Shaping an antibody Fv against the LexA repressor

The target is the LexA repressor of Paenibacillus, possibly just one domain of it. In bacteria, LexA represses the SOS response to DNA damage.

Target sequence: METLTKRQGEVLVAIDGFIKSHQYPPTVKELSILMGFASTSTTHSLLIQLEKKGYIHREESKPRAMKVLCQT

Starting Fv, heavy and light variable domains: VH: QVQLQQPGSELVRPGASVKLSCKASGYVFTDYDIHWVKQRPGQGLEWIGNIFPGSGNTNYNEKFKRKATLTVDTSSNTAYMELSSLTSEDSAVYFCTVDQMHYWGQGTSVTVSS VL: DVVMTQTPLSLPVSLGDQASISCRSSQSLVNEFGISFLHWYLQKPGQSPKLLIYKVSNLDSGVPDRFSGSGSGTDFTLKISRVEAEDLGVYFCSQSQQGSATFGGGTKLEIK

The predicted pose of the binder on its target:
Amino acid sequence: METLTKRQGEVLVAIDGFIKSHQYPPTVKELSILMGFASTSTTHSLLIQLEKKGYIHREESKPRAMKVLCQT
Amino acid sequence: QVQLQQPGSELVRPGASVKLSCKASGYVFTDYDIHWVKQRPGQGLEWIGNIFPGSGNTNYNEKFKRKATLTVDTSSNTAYMELSSLTSEDSAVYFCTVDQMHYWGQGTSVTVSS
Amino acid sequence: DVVMTQTPLSLPVSLGDQASISCRSSQSLVNEFGISFLHWYLQKPGQSPKLLIYKVSNLDSGVPDRFSGSGSGTDFTLKISRVEAEDLGVYFCSQSQQGSATFGGGTKLEIK
Repeated sequence: METLTKRQGEVLVAIDGFIKSHQYPPTVKELSILMGFASTSTTHSLLIQLEKKGYIHREESKPRAMKVLCQT
Repeated sequence: QVQLQQPGSELVRPGASVKLSCKASGYVFTDYDIHWVKQRPGQGLEWIGNIFPGSGNTNYNEKFKRKATLTVDTSSNTAYMELSSLTSEDSAVYFCTVDQMHYWGQGTSVTVSS
Repeated sequence: DVVMTQTPLSLPVSLGDQASISCRSSQSLVNEFGISFLHWYLQKPGQSPKLLIYKVSNLDSGVPDRFSGSGSGTDFTLKISRVEAEDLGVYFCSQSQQGSATFGGGTKLEIK
């Protein structure tokens, strides 16, 4: 399993914290707002890396269809 | 450690264009938005815009939409800002900054003179 | 446009004094998650701004604990409990609530 960059790790922690407090995963837009990112393209790119490295699973066609597979 | 390297100064003529560089190191270039900020002598800071290197997506302050163009070259980890149709009001220090404006370059002093 | 207003413009102090700088925004700085992206910077002559405090009250790494930030909504404060010579310079607040940024006009902290 590949190591996360610092930024990728921060995003993973934010996803996990959101799920724990809300009992459902964030949308890409919500995660962008939570992280203070200027655009959802930043968030989307980071989520692709997290999924590629095996830290999350996403279902492309469903809203809120994301889960954390491995914590750092 | 995060470093943003900018040239120290640029001397340009009115009406010309200048392309300012910001070479990044010490982090994953495609993971962070890069912002540009203007500071005129003795004045405050003005946000110009940002670019996300992973996609090329840009956002601009309306005041700068017709003045500044932001680009990146991911092969060299370098961000660029081109300033067009220069006037004396464009004479300022221009900073690049990343990580939600946590890390700043040293700034490029642009002087527009006839 | 979110306008950031800082007071005072100049703050003369003696070393060891407490200093307090105010920043007011023209709009509430609370997003749907209760987060305010309000930050404080110190700029010394000839240097770029240096982050001191992010998101109202979080000290950046290496910033002494004599610095503190507080506030909510539209009113925010930076405090220095005992001013040292290295703290002199111009302080800026900024907001980045929607990914863009606006900055306060600055407060010059100087020896009287």

The site centers on a target loop, Gly36 to Ser39. Helices around it supply basic Lys6 and Arg7, a hydrophobic patch of Phe18, Ile33, Leu34 and Met35, and the hydroxyls of Ser41, Thr42 and Ser45. Binder residues are marked heavy or light and numbered sequentially along each chain, while unmarked residues belong to the target. All complexes here are modeled, and all outcomes are predicted from them rather than measured.

We begin with threonine in place of heavy Val28, in CDR-H1. With this mutation, the binder appears to match the running best, the starting Fv, in predicted binding. The similarly shaped side chains both rest against Thr5, and the mutation is set aside.

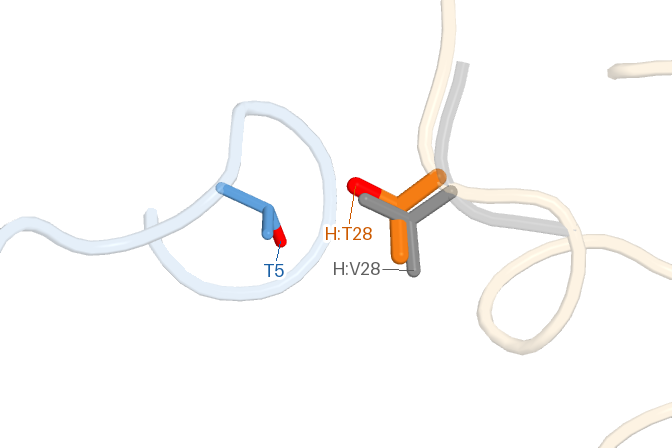
Threonine in place of heavy Val28 beside target Thr5, with the old side chain gray, the new one orange and the target blue. The close-ups each come from a single predicted structure, whose polar contacts are dashed; the text goes by what most predictions agree on, which may be fewer bonds.

Under phenylalanine in place of heavy Asp99 (CDR-H3) and tyrosine in place of light Phe33 (CDR-L1), predicted binding is far worse. The aspartate forms a salt bridge with Arg7, and light Phe33 lies against Phe18, Glu30, Ile33 and Leu34. The mutant cannot be placed reliably on the target. Losing the charge pair is a plausible cause, though either mutation could be responsible.

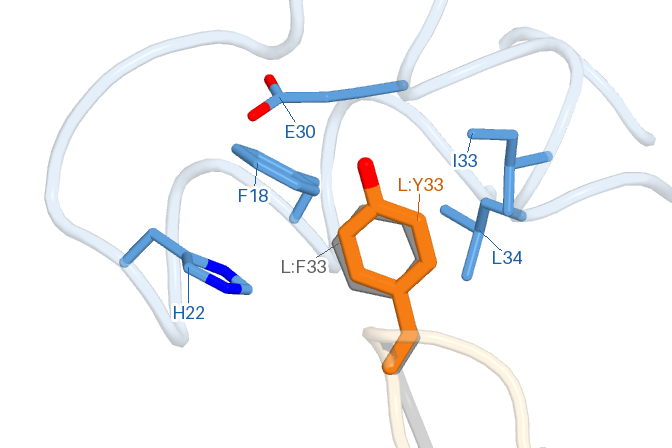
Tyrosine in place of light Phe33, laid onto the earlier design's pose, near target Phe18, Glu30, Ile33 and Leu34.

Carrying arginine in place of heavy Tyr103, in CDR-H3, the binder forms a modeled interaction that roughly matches that of the running best. The tyrosine only grazes Lys6 and the arginine finds no lasting partner, so this position seems peripheral. The starting Fv stays.

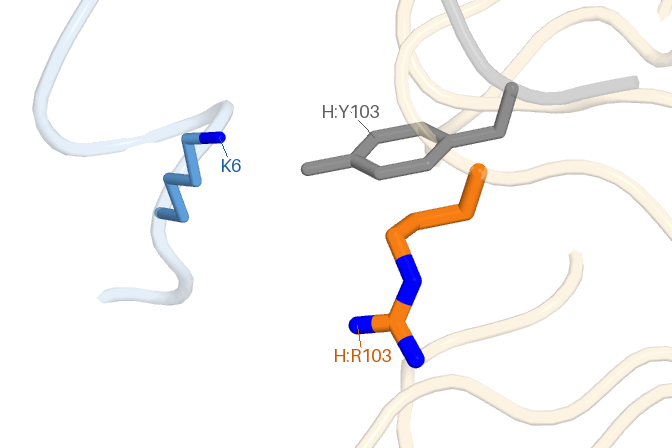
Arginine in place of heavy Tyr103, near target Lys6.

The mutant with threonine in place of heavy Val28 and glutamate in place of heavy Asp33, both in CDR-H1, is expected to bind more tightly than the running best. The aspartate merely brushes Ala38 and Thr42. Glutamate, one methylene longer, fits against Phe37, Ala38 and Thr42, and hydrogen bonds to Thr42 and the backbone of Ala38 and Ser39. Since the threonine, still against Thr5, is neutral alone, the gain probably comes from glutamate's reach. Both mutations enter the running best.

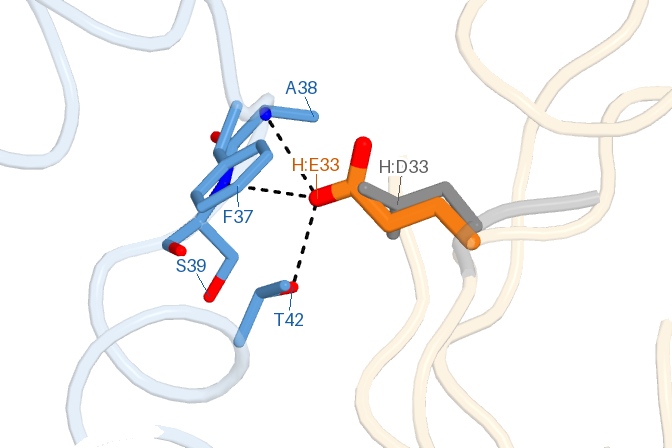
Glutamate in place of heavy Asp33, with target Phe37, Ala38, Ser39 and Thr42.

If we introduce aspartate in place of heavy Glu33 and tyrosine in place of heavy Phe52 (CDR-H2), binding is predicted to weaken sharply. Glutamate's reach to the loop is given up, the ring lying on Thr42 and Ser45 gains a hydroxyl, and no dependable pose emerges. Earlier designs dock with this aspartate, so the tyrosine may share the blame.

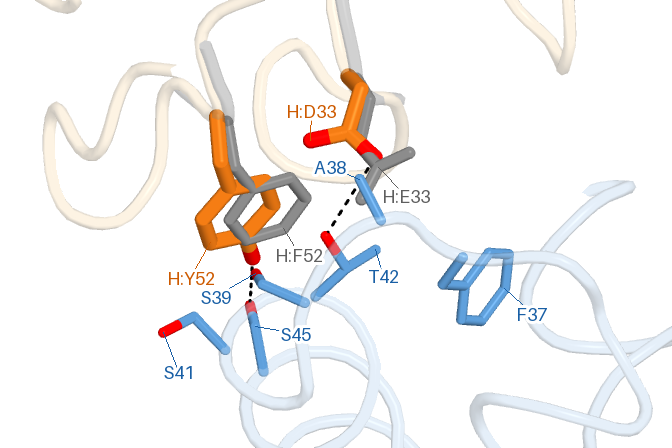
Aspartate in place of heavy Glu33 and tyrosine in place of heavy Phe52, with target Ala38, Ser39, Thr42 and Ser45.

With alanine in place of light Phe37 (CDR-L1) and glutamate in place of light Gly99 (CDR-L3), the modeled binder appears to underperform the running best by a wide margin. The ring covers Met35 and Gly36, while the glycine skims Gly36, Phe37 and Ala38. The mutant's placement is uncertain, but alanine presumably removes useful hydrophobic surface, and glutamate may crowd the loop.

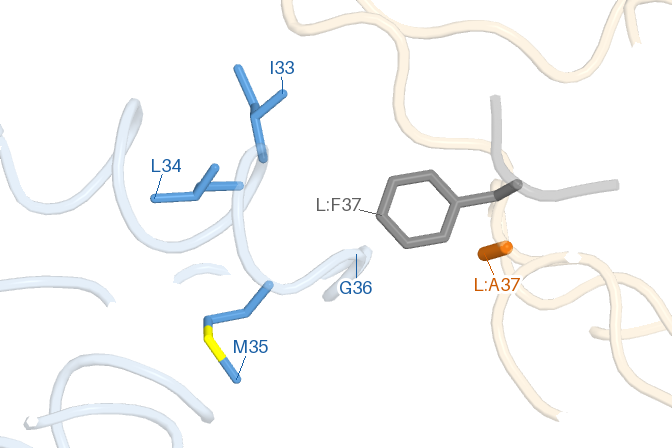
Alanine in place of light Phe37, with target Ile33, Leu34, Met35 and Gly36.

Under aspartate in place of heavy Phe52 and arginine in place of light Gln97 (CDR-L3), computed binding is much worse. The ring against Thr42 and Ser45 is removed, whereas the glutamine has no persistent target contact to lose. With no trustworthy model of the new complex, the contacts cannot identify the cause.

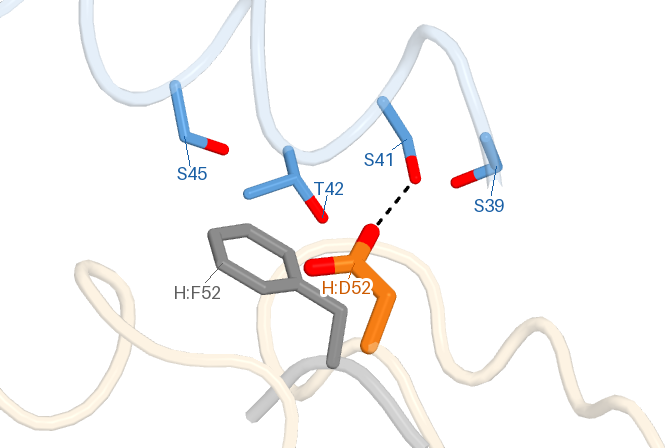
Aspartate in place of heavy Phe52, with target Ser39, Ser41, Thr42 and Ser45.

Carrying asparagine in place of heavy Gln100, in CDR-H3, the binder forms a predicted interaction about as strong as that of the running best. Glutamine hydrogen bonds to the backbone of Met35 and Gly36, while the shorter asparagine hardly reaches them or Arg7. The contacts do not explain why this costs so little. Glutamine stays.

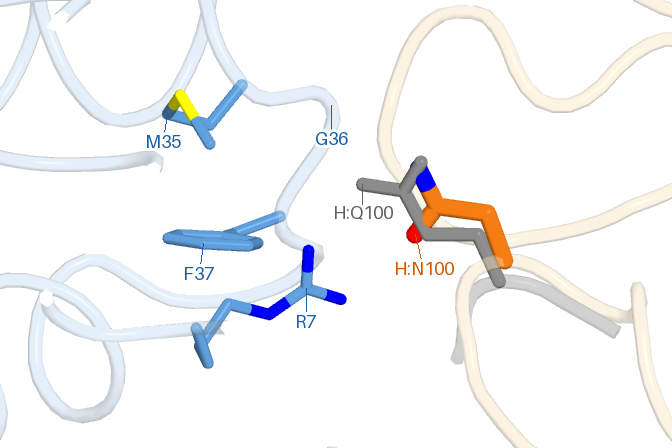
Asparagine in place of heavy Gln100, with target Arg7, Met35, Gly36 and Phe37.

The mutant with aspartate in place of heavy Phe52 and tyrosine in place of heavy Met101 (CDR-H3) should, by prediction, bind more tightly than the running best. Aspartate trades the ring's contacts for a hydrogen bond to Ser41, plausibly suiting this hydroxyl-rich helix. Neither residue at heavy 101 steadily touches the target. Elsewhere, heavy Gln100 gains a hydrogen bond to Arg7 and contact with Phe37, heavy Asp31 shifts its packing from Leu46 to Thr5, heavy Thr28 leaves Thr5, and heavy Asn57 loses its bond to Ser39. Both mutations are kept, and neither earns sole credit. The earlier setback with this aspartate may therefore reflect its partner, light Arg97.

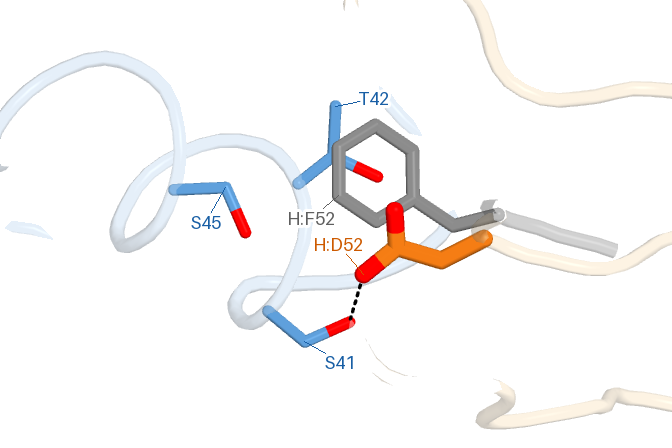
Aspartate in place of heavy Phe52, with target Ser41, Thr42 and Ser45.

If proline is introduced in place of heavy Gly54, in CDR-H2, binding is expected to improve. Glycine scarcely meets Ser45, whereas the proline ring sits against it and may also stiffen the binder's loop. Heavy Asp52 moves its hydrogen bond from Ser41 to Ser45, and heavy Asn57 bonds to Ser41 as heavy Ser55 lets go. Proline joins the running best.

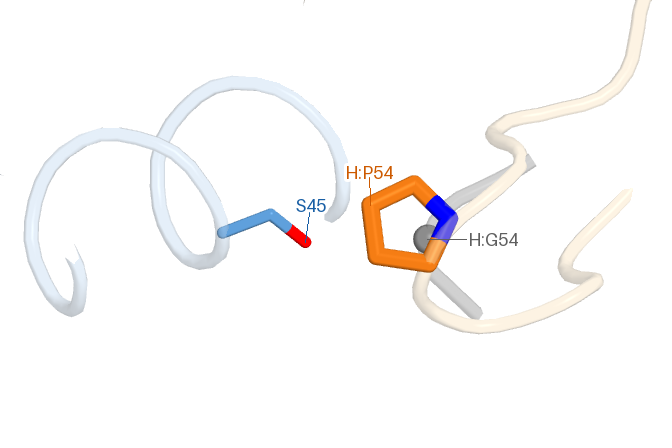
Proline in place of heavy Gly54, beside target Ser45.

With arginine in place of light Asn31 (CDR-L1) and serine in place of light Gly99, the binder appears to fall far below the running best in predicted binding. The asparagine rests on Ile33 and hydrogen bonds to its backbone, and the glycine lies at the edge of the target loop. The mutant has no reliable pose, perhaps because larger side chains fit poorly at one or both spots.

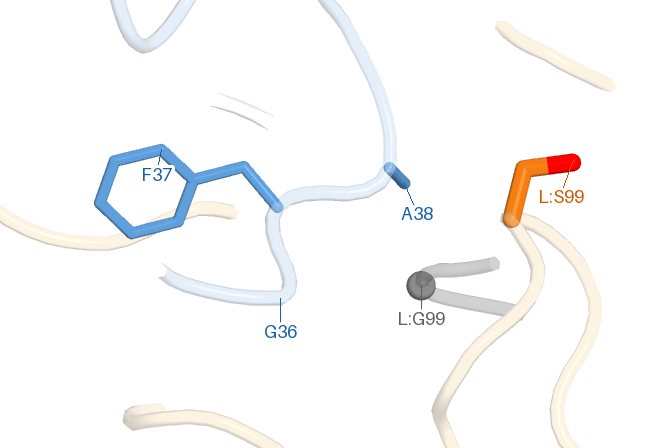
Serine in place of light Gly99, laid onto the earlier design's pose, with target Gly36, Phe37 and Ala38.

Under serine in place of heavy Asp52 and threonine in place of heavy Asn57, both in CDR-H2, predicted binding is better. Serine hydrogen bonds to Thr42, where aspartate bonds to Ser45. Threonine gives up asparagine's bond to Ser41 and only brushes Ser39 and Ser41, while heavy Ser55 bonds to Ser41 again. Farther off, light Ile35 meets Leu34 and heavy Asp99 comes near the like-charged Glu10. Small hydroxyl side chains seem to suit the polar helix, although the two effects cannot be separated. Both mutations are carried forward.

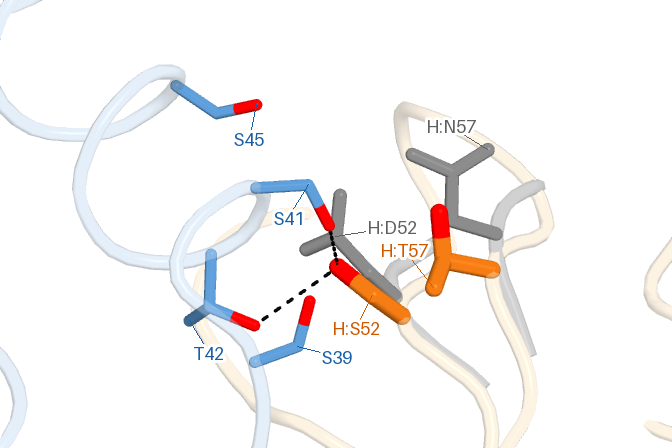
Serine in place of heavy Asp52 and threonine in place of heavy Asn57, with target Ser39, Ser41, Thr42 and Ser45.

Carrying tyrosine in place of heavy Asp31, in CDR-H1, the binder forms a computed interaction far weaker than that of the running best. Aspartate hydrogen bonds to Thr5 and Gln8 and lies against Thr5 and Arg7. With tyrosine, no convincing complex is found. A bulky neutral ring probably cannot stand in for a compact carboxylate beside this basic helix.

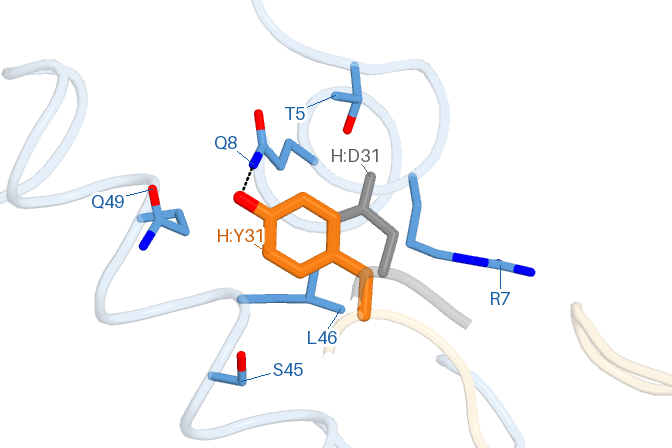
Tyrosine in place of heavy Asp31, with target Thr5, Arg7, Gln8 and Leu46.

The mutant with glutamate in place of light Asn31 and isoleucine in place of light Gly99 is expected to bind much less tightly than the running best. Isoleucine makes firmer contact with Ala38 than glycine does, but glutamate loses the hold on Ile33. Heavy Gln100 now leans on Gly36 without its hydrogen bonds to that backbone or Arg7, and heavy Asp31 loses its packing against Thr5. The added bulk may unsettle the wider interface.

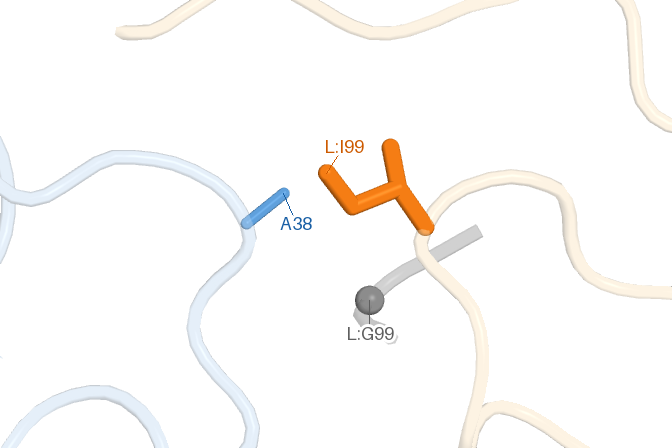
Isoleucine in place of light Gly99, with the old binder laid onto the new pose, beside target Ala38.

If we introduce leucine in place of both heavy Asn59 (CDR-H2) and light Gly99, modeled binding weakens greatly. Heavy Leu59 settles against Ala38 and Ser39, which asparagine only grazes, but light Leu99 makes no steady contact. Heavy Thr57 and heavy Gln100 gain packing on Ser41 and Gly36 respectively. Meanwhile light Ile35 leaves Leu34, and heavy Asp99 moves from Glu10 and loses a salt bridge to Lys6. The new packing apparently fails to repay the losses.

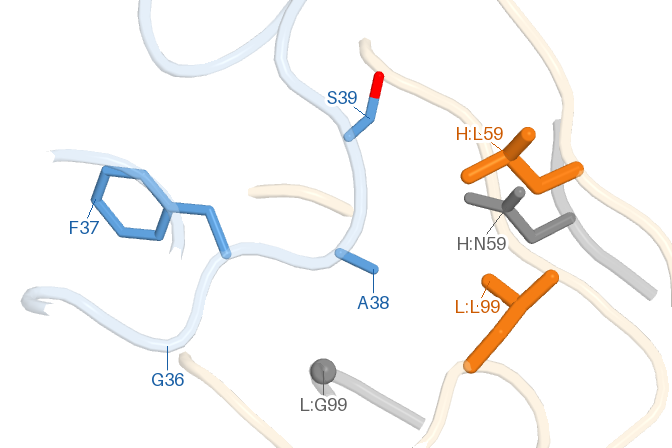
Leucine in place of heavy Asn59 and light Gly99, with target Gly36, Phe37, Ala38 and Ser39.

With lysine in place of light Asn31 and methionine in place of light Phe33, the binder is predicted to underperform the running best. Methionine touches the same residues as the ring, but lysine loses the backbone bond to Ile33, and light Glu32 also slips off Ile33. That looser grip is a likely cause, though methionine may contribute.

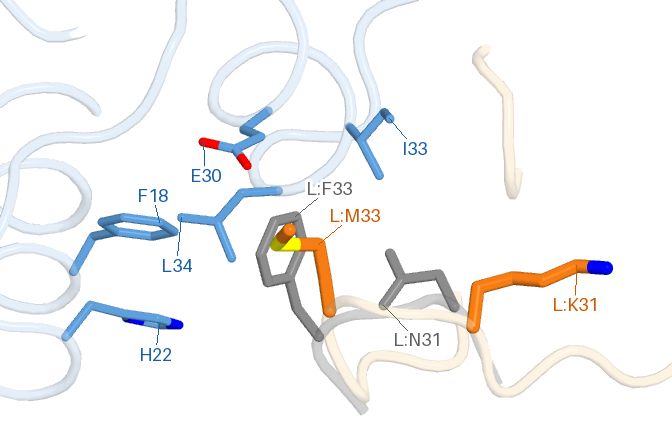
Methionine in place of light Phe33 and lysine in place of light Asn31, with target Phe18, Glu30, Ile33 and Leu34.

Under histidine in place of heavy Pro54 and phenylalanine in place of light Ile35 (CDR-L1), computed binding is far worse. Old and new side chains alike meet Ser45 and Leu34 respectively, so the contacts leave this drop unexplained.

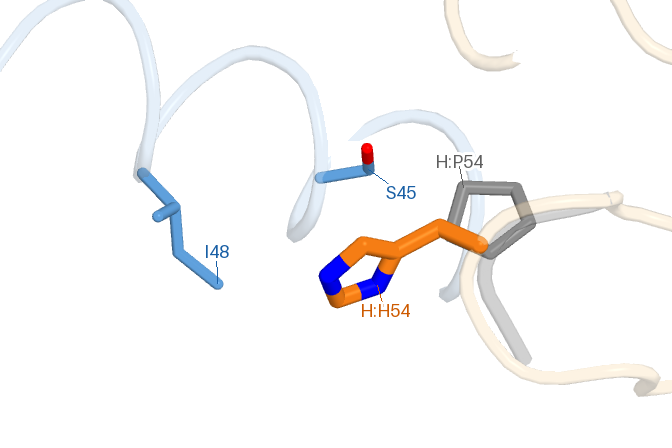
Histidine in place of heavy Pro54, with target Ser45 and Ile48.

Carrying phenylalanine in place of heavy His102, in CDR-H3, the binder forms a predicted interaction weaker than that of the running best. Histidine just reaches Lys6, and phenylalanine has no stable contact. Heavy Gln100 loses its bond to the Gly36 backbone, which suggests an indirect cost, even though heavy Asp99 is no longer close to Glu10.

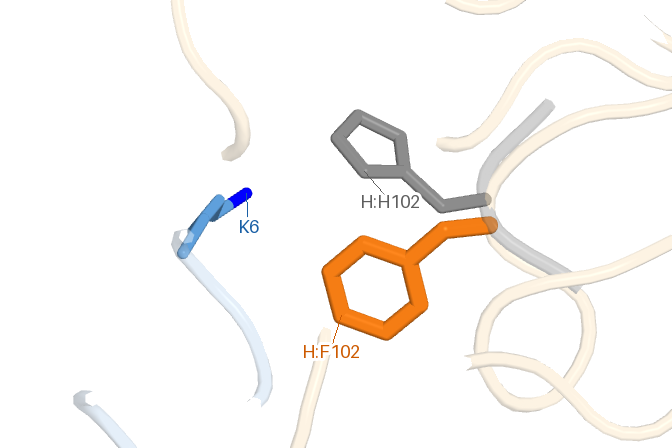
Phenylalanine in place of heavy His102, near target Lys6.

The overall best is thus the mutant that introduces heavy Ser52 and heavy Thr57, and it is predicted to bind far better than the starting Fv. Its heavy chain also carries Thr28, Glu33, Pro54 and Tyr101, and its light chain is unchanged.

Final Fv: VH: QVQLQQPGSELVRPGASVKLSCKASGYTFTDYEIHWVKQRPGQGLEWIGNISPPSGTTNYNEKFKRKATLTVDTSSNTAYMELSSLTSEDSAVYFCTVDQYHYWGQGTSVTVSS VL: DVVMTQTPLSLPVSLGDQASISCRSSQSLVNEFGISFLHWYLQKPGQSPKLLIYKVSNLDSGVPDRFSGSGSGTDFTLKISRVEAEDLGVYFCSQSQQGSATFGGGTKLEIK

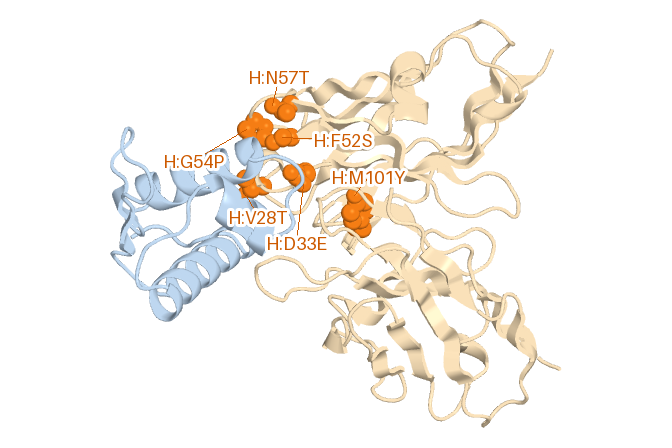
The whole final complex, with the target pale blue, the binder pale orange and the side chains that differ from the start as orange spheres.

What does this target want from a binder? On the heavy chain, the predictions favor a glutamate at 33, long enough to hydrogen bond to the target loop's backbone. Facing Ser41, Thr42 and Ser45, they favor small polar residues, serines at heavy 52 and 55, with proline at heavy 54. Around Lys6 and Arg7, the favored design keeps the acids heavy Asp31 and heavy Asp99, supported by the ring of heavy Tyr32 and an amide at heavy 100.

On the light chain, the predictions favor keeping the nonpolar side chains at 33, 35 and 37 over the hydrophobic patch, asparagine at 31 for its backbone hydrogen bond, and glycine at 99. They disfavor tyrosine at heavy 31 and phenylalanine at heavy 102. Every mutant with a charge at light 31 or a side chain at light 99 also fares worse, although each carries a second mutation, so those warnings are less certain.